# Side-chain replacements in a minibinder against a bacterial glyoxalase-family protein

The target was a bacterial glyoxalase/bleomycin resistance protein/dioxygenase.

Target sequence: MSVRTVTHLNFRGQARDALHFYRQALAGQLTLVSYGDAGQPGLAADPSHVIWGQVATDAGFHVMAYDVQADLPWNPGENAFFISLRCDSEDEARTLWNALGEGGTVREPMGPSPWSPLYGKLEDRFGVIWLIDVAVAYR

Starting binder sequence: QIKVEVDSDSEDDDGKVEAIERLARFLRSAKGPDVATLQQELTHAFSAGLSERQVLAIVRRAMRQ

Predicted structure:
């Protein structure tokens, strides 16, 4: 089976800033195209808004994002989606926690849990909810 | 910054040539493209290794036609 999954994080004007933030936090590679660059400046409130962008790492992290076009509704919802980052070590988990949590809100402080020696839940500065833990073998 | 050129003699360059042609063909045939379809074509192009500069060049050329 060769199916692959990539998360789309949708915004209404913040996609560029969010993707830059995730590039820094994950030490990833960023690519993005604005509505203006794609020859579609009239579809967004601002031609500099992002029609498509992504952050990816060699280790398999991958998100895409865009700013939803002006004629469509956009509602980020409440508790509708969380993203889990399953880390190989506590150092990796703490590094990501500190980076993604900058300017955000802690929802569940990082510490021990029934399934992981280190788990936490945060809302980043763009409203995206991250669950970060250390992956362990099933008990 | 290294300038990336397409060369059909390498495996990566063959994939890039195909992606360039696909994006250019899509842009020539599209009349008021659907955003979702355009996003799929951009995903394909960048997954094939095209740079932002290459993609922008393709879009600009298509807009002149």
């Amino acid at each position: 089976m060769s199916v692959r999954t990539v998360t789309h994080l949708n915004f209404r004007g913040q996609a560029r800033d969010a993707l830059h933030f995730y590039r820094q936090a994950l030490a990833g590679q960023l690519t993005l195209v604005s509505y203006g660059d794609a020859g579609q400046p009239g579809l967004a409130a601002d031609p500099s808004h992002v029609i498509w962008g992504q952050v990816a790492t060699d280790a398999g992290f991958h998100v895409m994002a865009y700013d939803v076009q002006a004629d469509l509704p956009w509602n980020p919802g409440e508790n509708a989606f969380f993203i889990s980052l399953r880390c190989d070590s506590e150092d990796e988990a703490r590094t990501l926690w500190n980076a993604l949590g900058e300017g955000g809100t802690v929802r569940e402080p990082m510490g021990p849990s029934p399934w992981s020696p280190l788990y936490g839940k945060l809302e980043d500065r763009f409203g995206v909810i991250w669950l970060i833990d250390v992956a362990v073998a099933y008990r | 910054q290294i300038k990336v050129e397409v060369d059909s003699d390498s495996e990566d360059d063959d994939g890039k040539v195909e992606a360039i042609e696909r994006l250019a063909r899509f842009l020539r045939s599209a009349k008021g493209p659907d955003v979702a379809t355009l996003q799929q074509e951009l995903t394909h192009a960048f997954s094939a290794g095209l740079s932002e500069r290459q993609v922008l060049a393709i879009v600009r050329r298509a807009m002149r036609q």

All structures and binding effects described here came from computation, not measurement.

## Trial 1: V35R

With V35R, the modelled complex seemed more loosely bound. Val35, on the binder's second helix, had rested against target Ile51 and Gln69, and a long, charged arginine probably fitted this spot poorly. The variant could not be placed reliably on the target. The starting design remained the parent sequence, the best so far and the basis for the next trial.

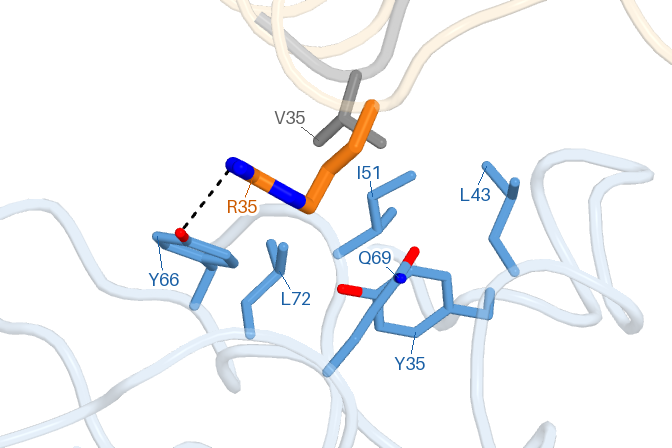
V35R near target Leu43, Ile51 and Gln69, with the old side chain gray, the new one orange and target residues blue. These views use one predicted model apiece and draw its polar contacts as dashes; the discussion ignores those that don't recur across predictions.

## Trial 2: Q39R

For predicted binding to the target, Q39R was beneficial. Gln39, on the binder's second helix, had hydrogen-bonded to the backbone of target Ile51 and touched Trp52 and Tyr66. Arginine kept the bond and the Tyr66 contact, but lay against Ile51 instead of Trp52. Its long, hydrogen-donating side chain may have suited the site well enough to offset a lost hydrogen bond between binder Glu52 and the backbone of target Leu32. Q39R was carried forward.

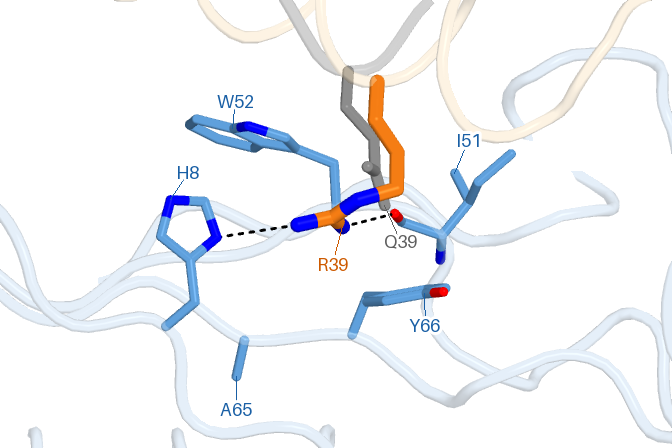
Q39R beside target Ile51, Trp52 and Tyr66.

## Trial 3: F46W

The F46W mutant looked like a large step backward in the prediction. Phe46, further along the binder's second helix, had nestled against target Thr31, Val33 and Trp52. Tryptophan preserved aromatic character, but its double ring may have been too bulky for this patch. No dependable complex emerged, and phenylalanine stayed.

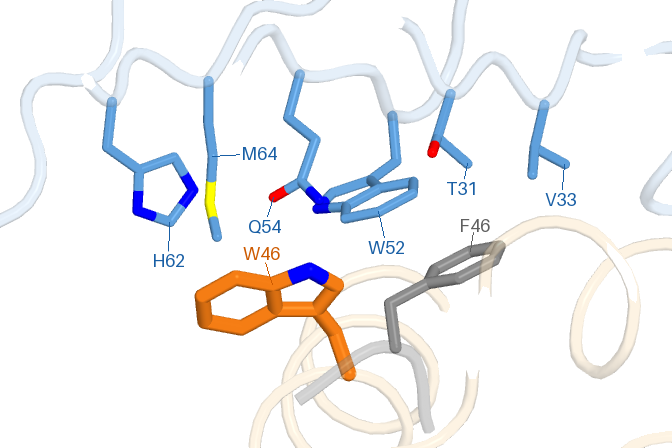
F46W with target Thr31, Val33 and Trp52.

## Trial 4: R39H

R39H made predicted binding much weaker and was discarded. Binder Arg39 had lain against target Ile51 and Tyr66 while bonding to the Ile51 backbone. The variant's placement was uncertain, but histidine's short, rigid ring plausibly lacked the reach to do both.

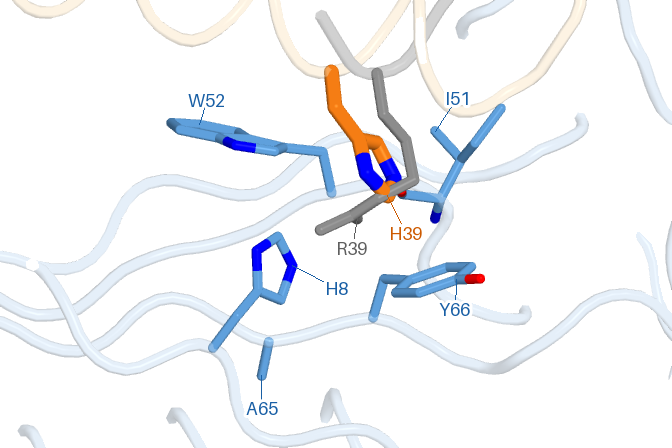
R39H near target Ile51 and Tyr66.

## Trial 5: F46L

Engineered into the parent sequence, F46L greatly loosened predicted binding, and it was not kept. Leucine was still hydrophobic, but probably could not cover target Thr31, Val33 and Trp52 as the flat phenyl ring had. Its own contacts could not be established.

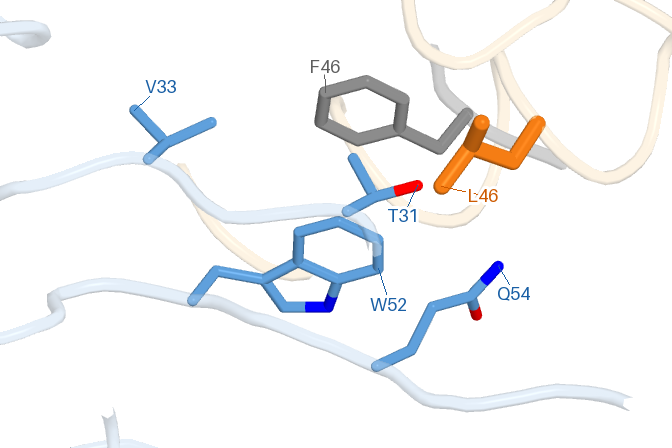
F46L beside target Thr31, Val33 and Trp52.

## Trial 6: L42A

With L42A, the computed complex seemed far more loosely bound. Leu42, on the binder's second helix, had leaned on target Trp52. Trimming it to a methyl group presumably removed hydrophobic cover from that ring, although the variant gave no trustworthy structure to inspect. Leucine was retained.

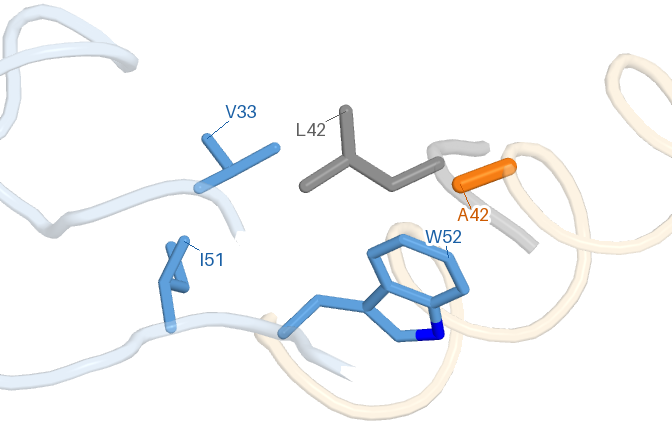
L42A with target Val33, Ile51 and Trp52.

## Trial 7: M63I

For predicted binding, M63I was roughly neutral. Met63, on the binder's third helix, had sat against target Gly39, which isoleucine only grazed. Binder Glu52 regained its hydrogen bond to the target Leu32 backbone, while binder Pro33 lost touch with target Gln40. These changes may have cancelled out, and the parent sequence kept methionine.

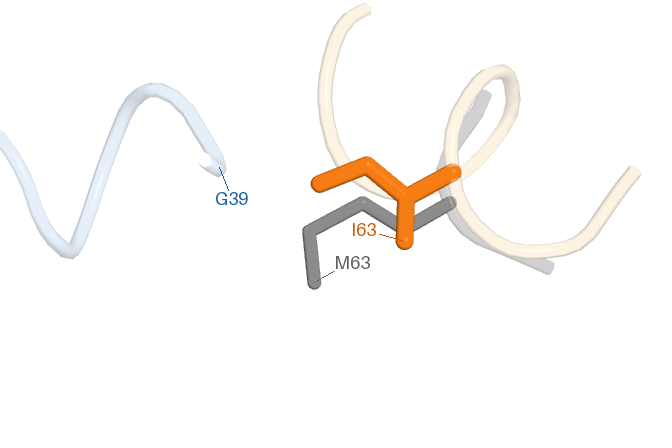
M63I next to target Gly39.

## Trial 8: R39K

The R39K mutant looked like a major setback in the model and was dropped. Lysine conserved the positive charge, yet yielded no reliable binding arrangement. Charge alone therefore seemed insufficient: arginine's broad, flat guanidinium group may have been better shaped to engage target Ile51 and Tyr66.

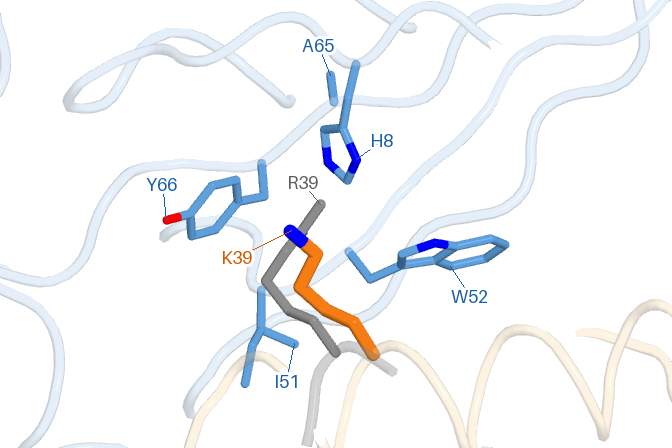
R39K near target Ile51, Trp52 and Tyr66.

## Trial 9: F46V

F46V made computed binding far weaker and left the binder's position unresolved. A short, branched valine was unlikely to span the surface that phenylalanine had covered on target Thr31, Val33 and Trp52. The parent sequence was unchanged.

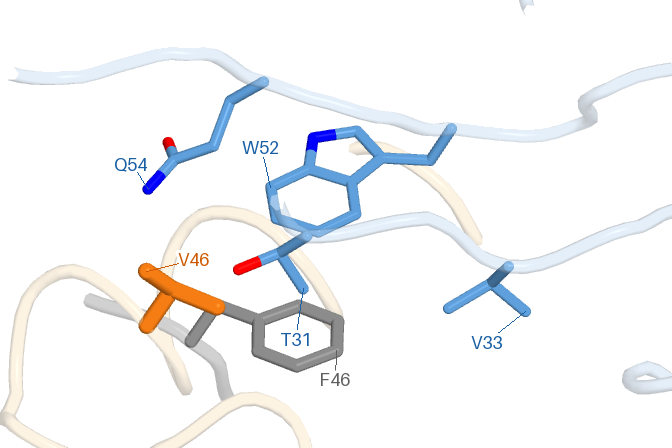
F46V near target Thr31, Val33 and Trp52.

## Trial 10: V35K

Introduced into the parent sequence, V35K sharply loosened predicted binding and was rejected. Binder Val35 had by now been touching target Leu43 as well as Ile51 and Gln69. Lysine, like arginine before it, gave no credible complex, suggesting that this largely nonpolar site disfavored long, positively charged side chains.

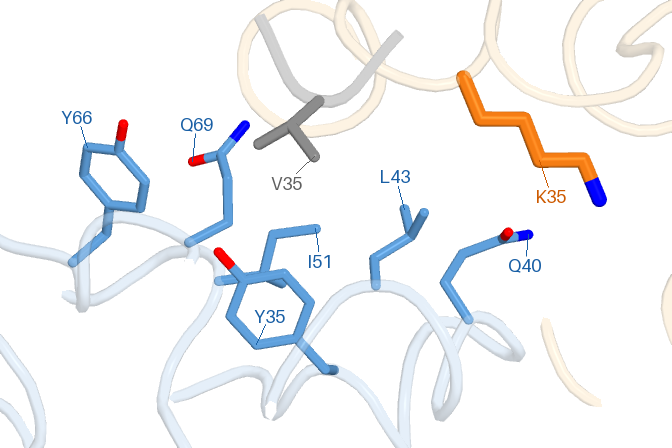
V35K laid onto the parent sequence's pose, near target Leu43, Ile51 and Gln69.

## Trial 11: R39V

With R39V, the modelled complex seemed much more loosely bound. Valine's contacts were uncertain, but its side chain could not donate a hydrogen bond to the target Ile51 backbone and probably fell short of Tyr66. Arginine stayed.

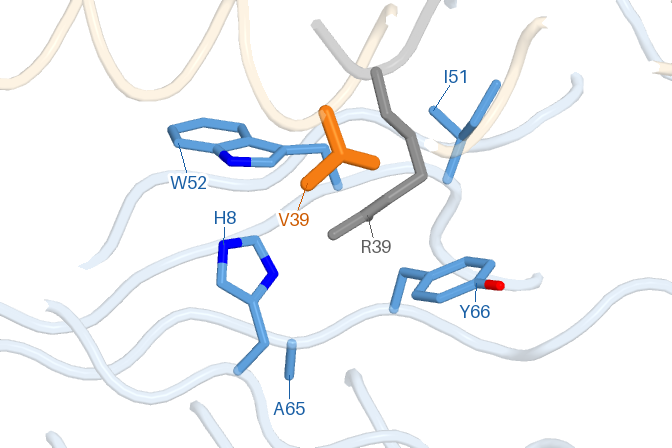
R39V beside target Ile51 and Tyr66.

## Trial 12: F46I

For predicted binding, F46I was strongly detrimental and was set aside. Isoleucine joined leucine and valine in giving no well-defined complex. Together, these trials implied that the patch formed by target Thr31, Val33 and Trp52 favored the phenyl ring's shape over hydrophobicity alone.

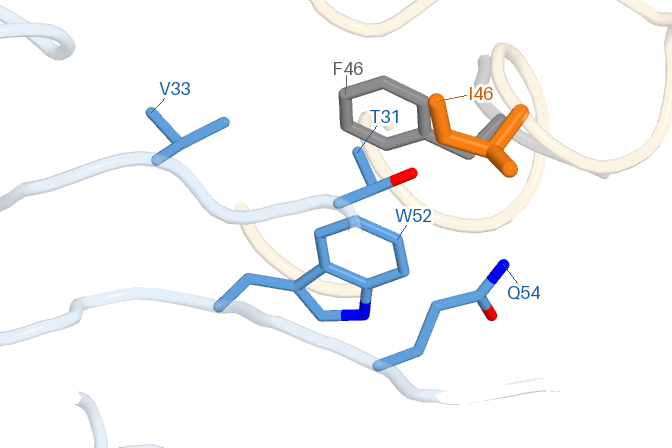
F46I with target Thr31, Val33 and Trp52.

## Trial 13: L42K

The L42K mutant looked like a severe loss in the prediction and was not adopted. Lysine offered the length that alanine had lacked, but its flexible, charged chain probably substituted poorly for leucine's branched surface against target Trp52. How the variant would sit remained unclear.

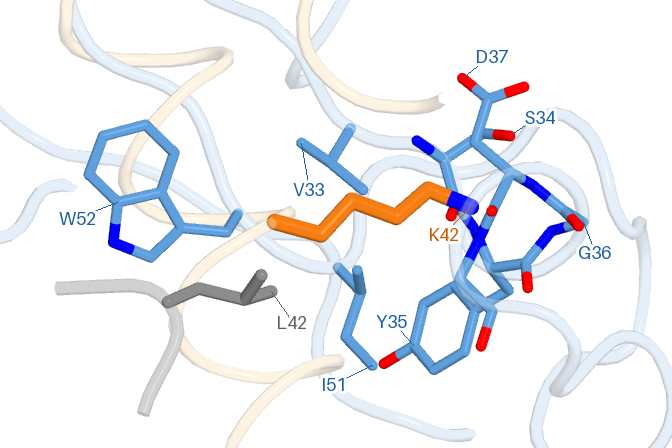
L42K laid onto the parent sequence's pose, near target Val33, Ile51 and Trp52.

## Trial 14: R39L

R39L made predicted binding much weaker, with no convincing placement of the binder. Leucine supplied hydrocarbon surface but no side-chain donor for the target Ile51 backbone. Binder Arg39 was retained, and the series suggested that its reach and hydrogen-bonding geometry mattered together.

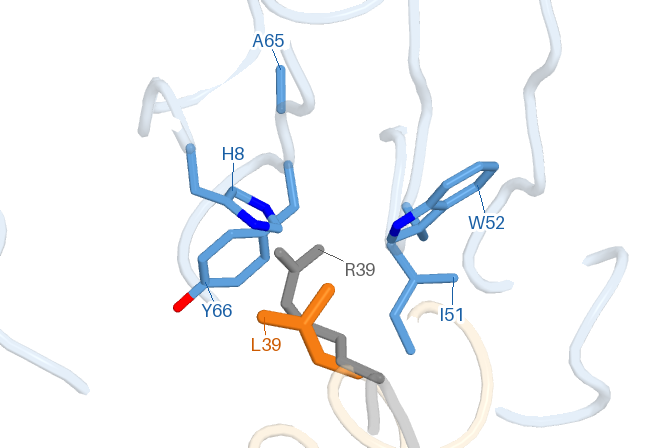
R39L with target Ile51, Trp52 and Tyr66.

## Trial 15: L56K

Engineered into the parent sequence, L56K greatly tightened predicted binding. Leu56, on the binder's third helix, had presented a nonpolar side chain to the negatively charged target Asp37. Lysine preserved that contact and added a salt bridge, the likeliest source of the gain.

Elsewhere, binder Val35 picked up target Tyr35, binder Leu38 met target Gln40, and binder Glu52 recovered its hydrogen bond to the target Leu32 backbone. The charge pair may thus have helped seat both helices. L56K was carried forward alongside Q39R.

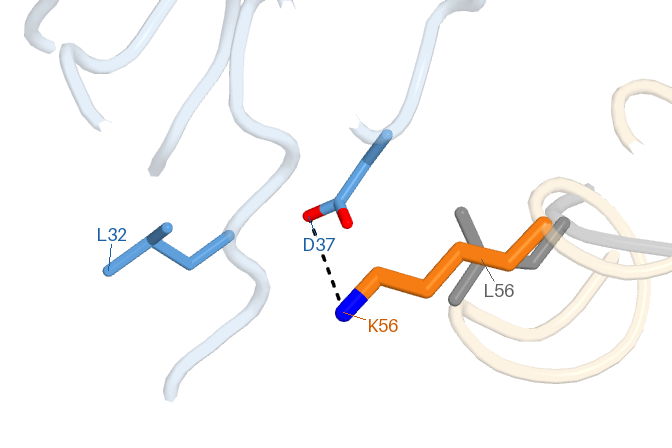
L56K beside target Leu32 and Asp37.

## Trial 16: T43F

With T43F, the computed complex seemed more loosely bound. Thr43, on the binder's second helix, had hydrogen-bonded to target Trp52. Phenylalanine gave up that bond and settled against target Met64, a nonpolar contact that apparently did not repay the loss. Threonine stayed.

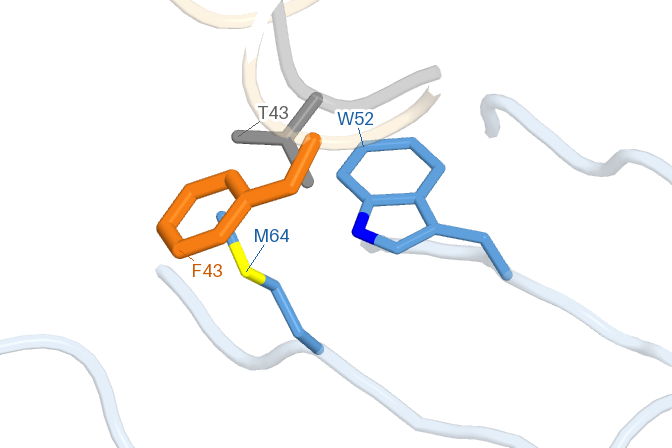
T43F near target Trp52 and Met64.

## Trial 17: T43V

For predicted binding, T43V was highly detrimental and was discarded. Valine resembled threonine in size and branching, with a methyl in place of the hydroxyl, so it touched target Trp52 without hydrogen-bonding to it. Binder Arg39 also lost its bond to the target Ile51 backbone and came against Trp52, while binder Leu42 lost contact with that ring. The hydroxyl therefore appeared to help keep its neighbors aligned.

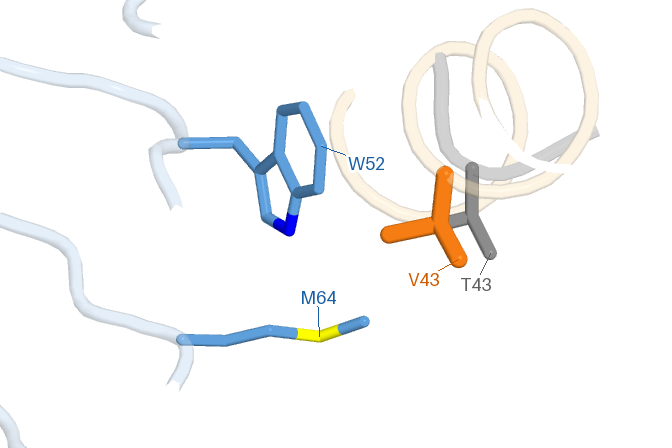
T43V with target Trp52 and Met64.

## Trial 18: L38V

L38V made predicted binding stronger and entered the parent sequence. Leu38, on the binder's second helix, had contacted target Gln40 and Ile51, and valine did the same. The smaller side chain may have fitted more comfortably, but the contacts did not explain the gain.

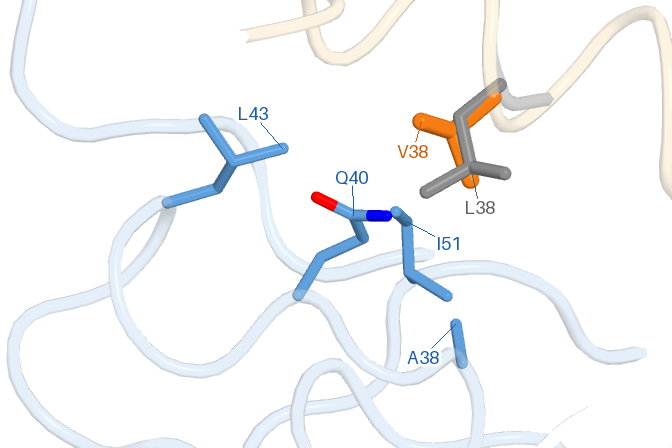
L38V beside target Gln40 and Ile51.

## Trial 19: V59L

V59L made predicted binding weaker and was not kept. Val59, on the binder's third helix, had rested on target Ala38. Leucine reached target Asp37 as well, and binder Leu42 gained a contact with target Val33. The added contacts did not account for the decline, though crowding near the salt bridge was one possibility.

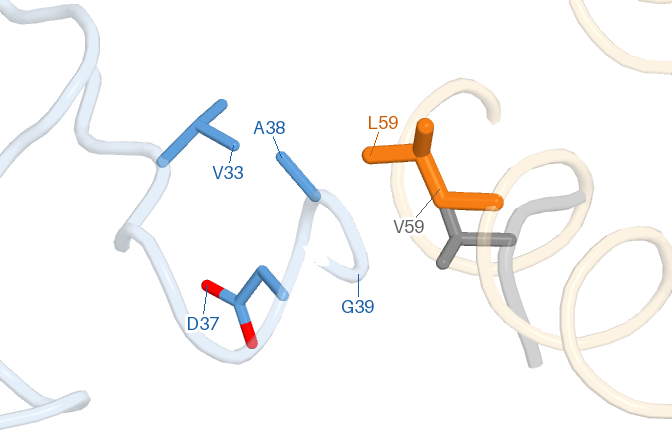
V59L near target Val33, Asp37 and Ala38.

## The design with L38V, Q39R and L56K

The best design overall combined L38V, Q39R and L56K, and it was predicted to bind far better than the starting design.

Final binder sequence: QIKVEVDSDSEDDDGKVEAIERLARFLRSAKGPDVATVRQELTHAFSAGLSERQVKAIVRRAMRQ

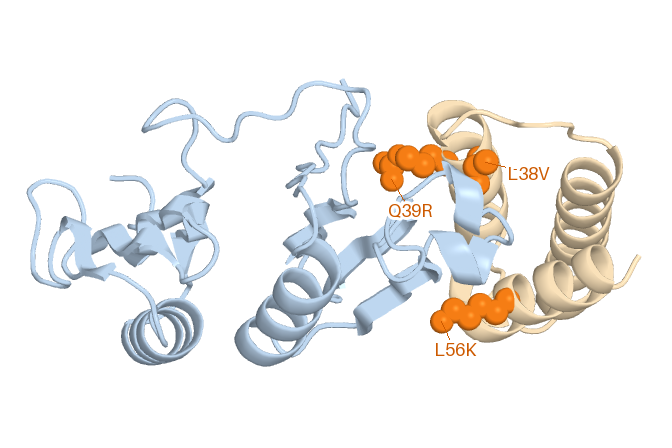
The whole final complex, with the target pale blue, the binder pale orange and side chains that differ from the start as orange spheres.

## What the target favored in a binder

The predictions favored a closely fitted second helix against the target surface around Val33, Ile51 and Trp52. On the binder, this meant compact valines at 35 and 38, leucine at 42 and phenylalanine at 46. Precise polar contacts accompanied this hydrophobic face: binder Arg39 bonded to the target Ile51 backbone, and the hydroxyl of binder Thr43 to target Trp52.

On the third helix, the predictions favored a positive charge at binder position 56, where lysine paired with target Asp37. In the final model, binder Lys56 and Glu52 both hydrogen-bonded to the target Leu32 backbone. Binder position 59 did better with valine than leucine, while 63 accepted methionine or isoleucine.

The binder changes to avoid, by these predictions, were long positive side chains at 35, truncation or a positive charge at 42, loss of the hydroxyl at 43, and either an aliphatic side chain or a larger ring at 46. At 39, even lysine could not stand in for arginine.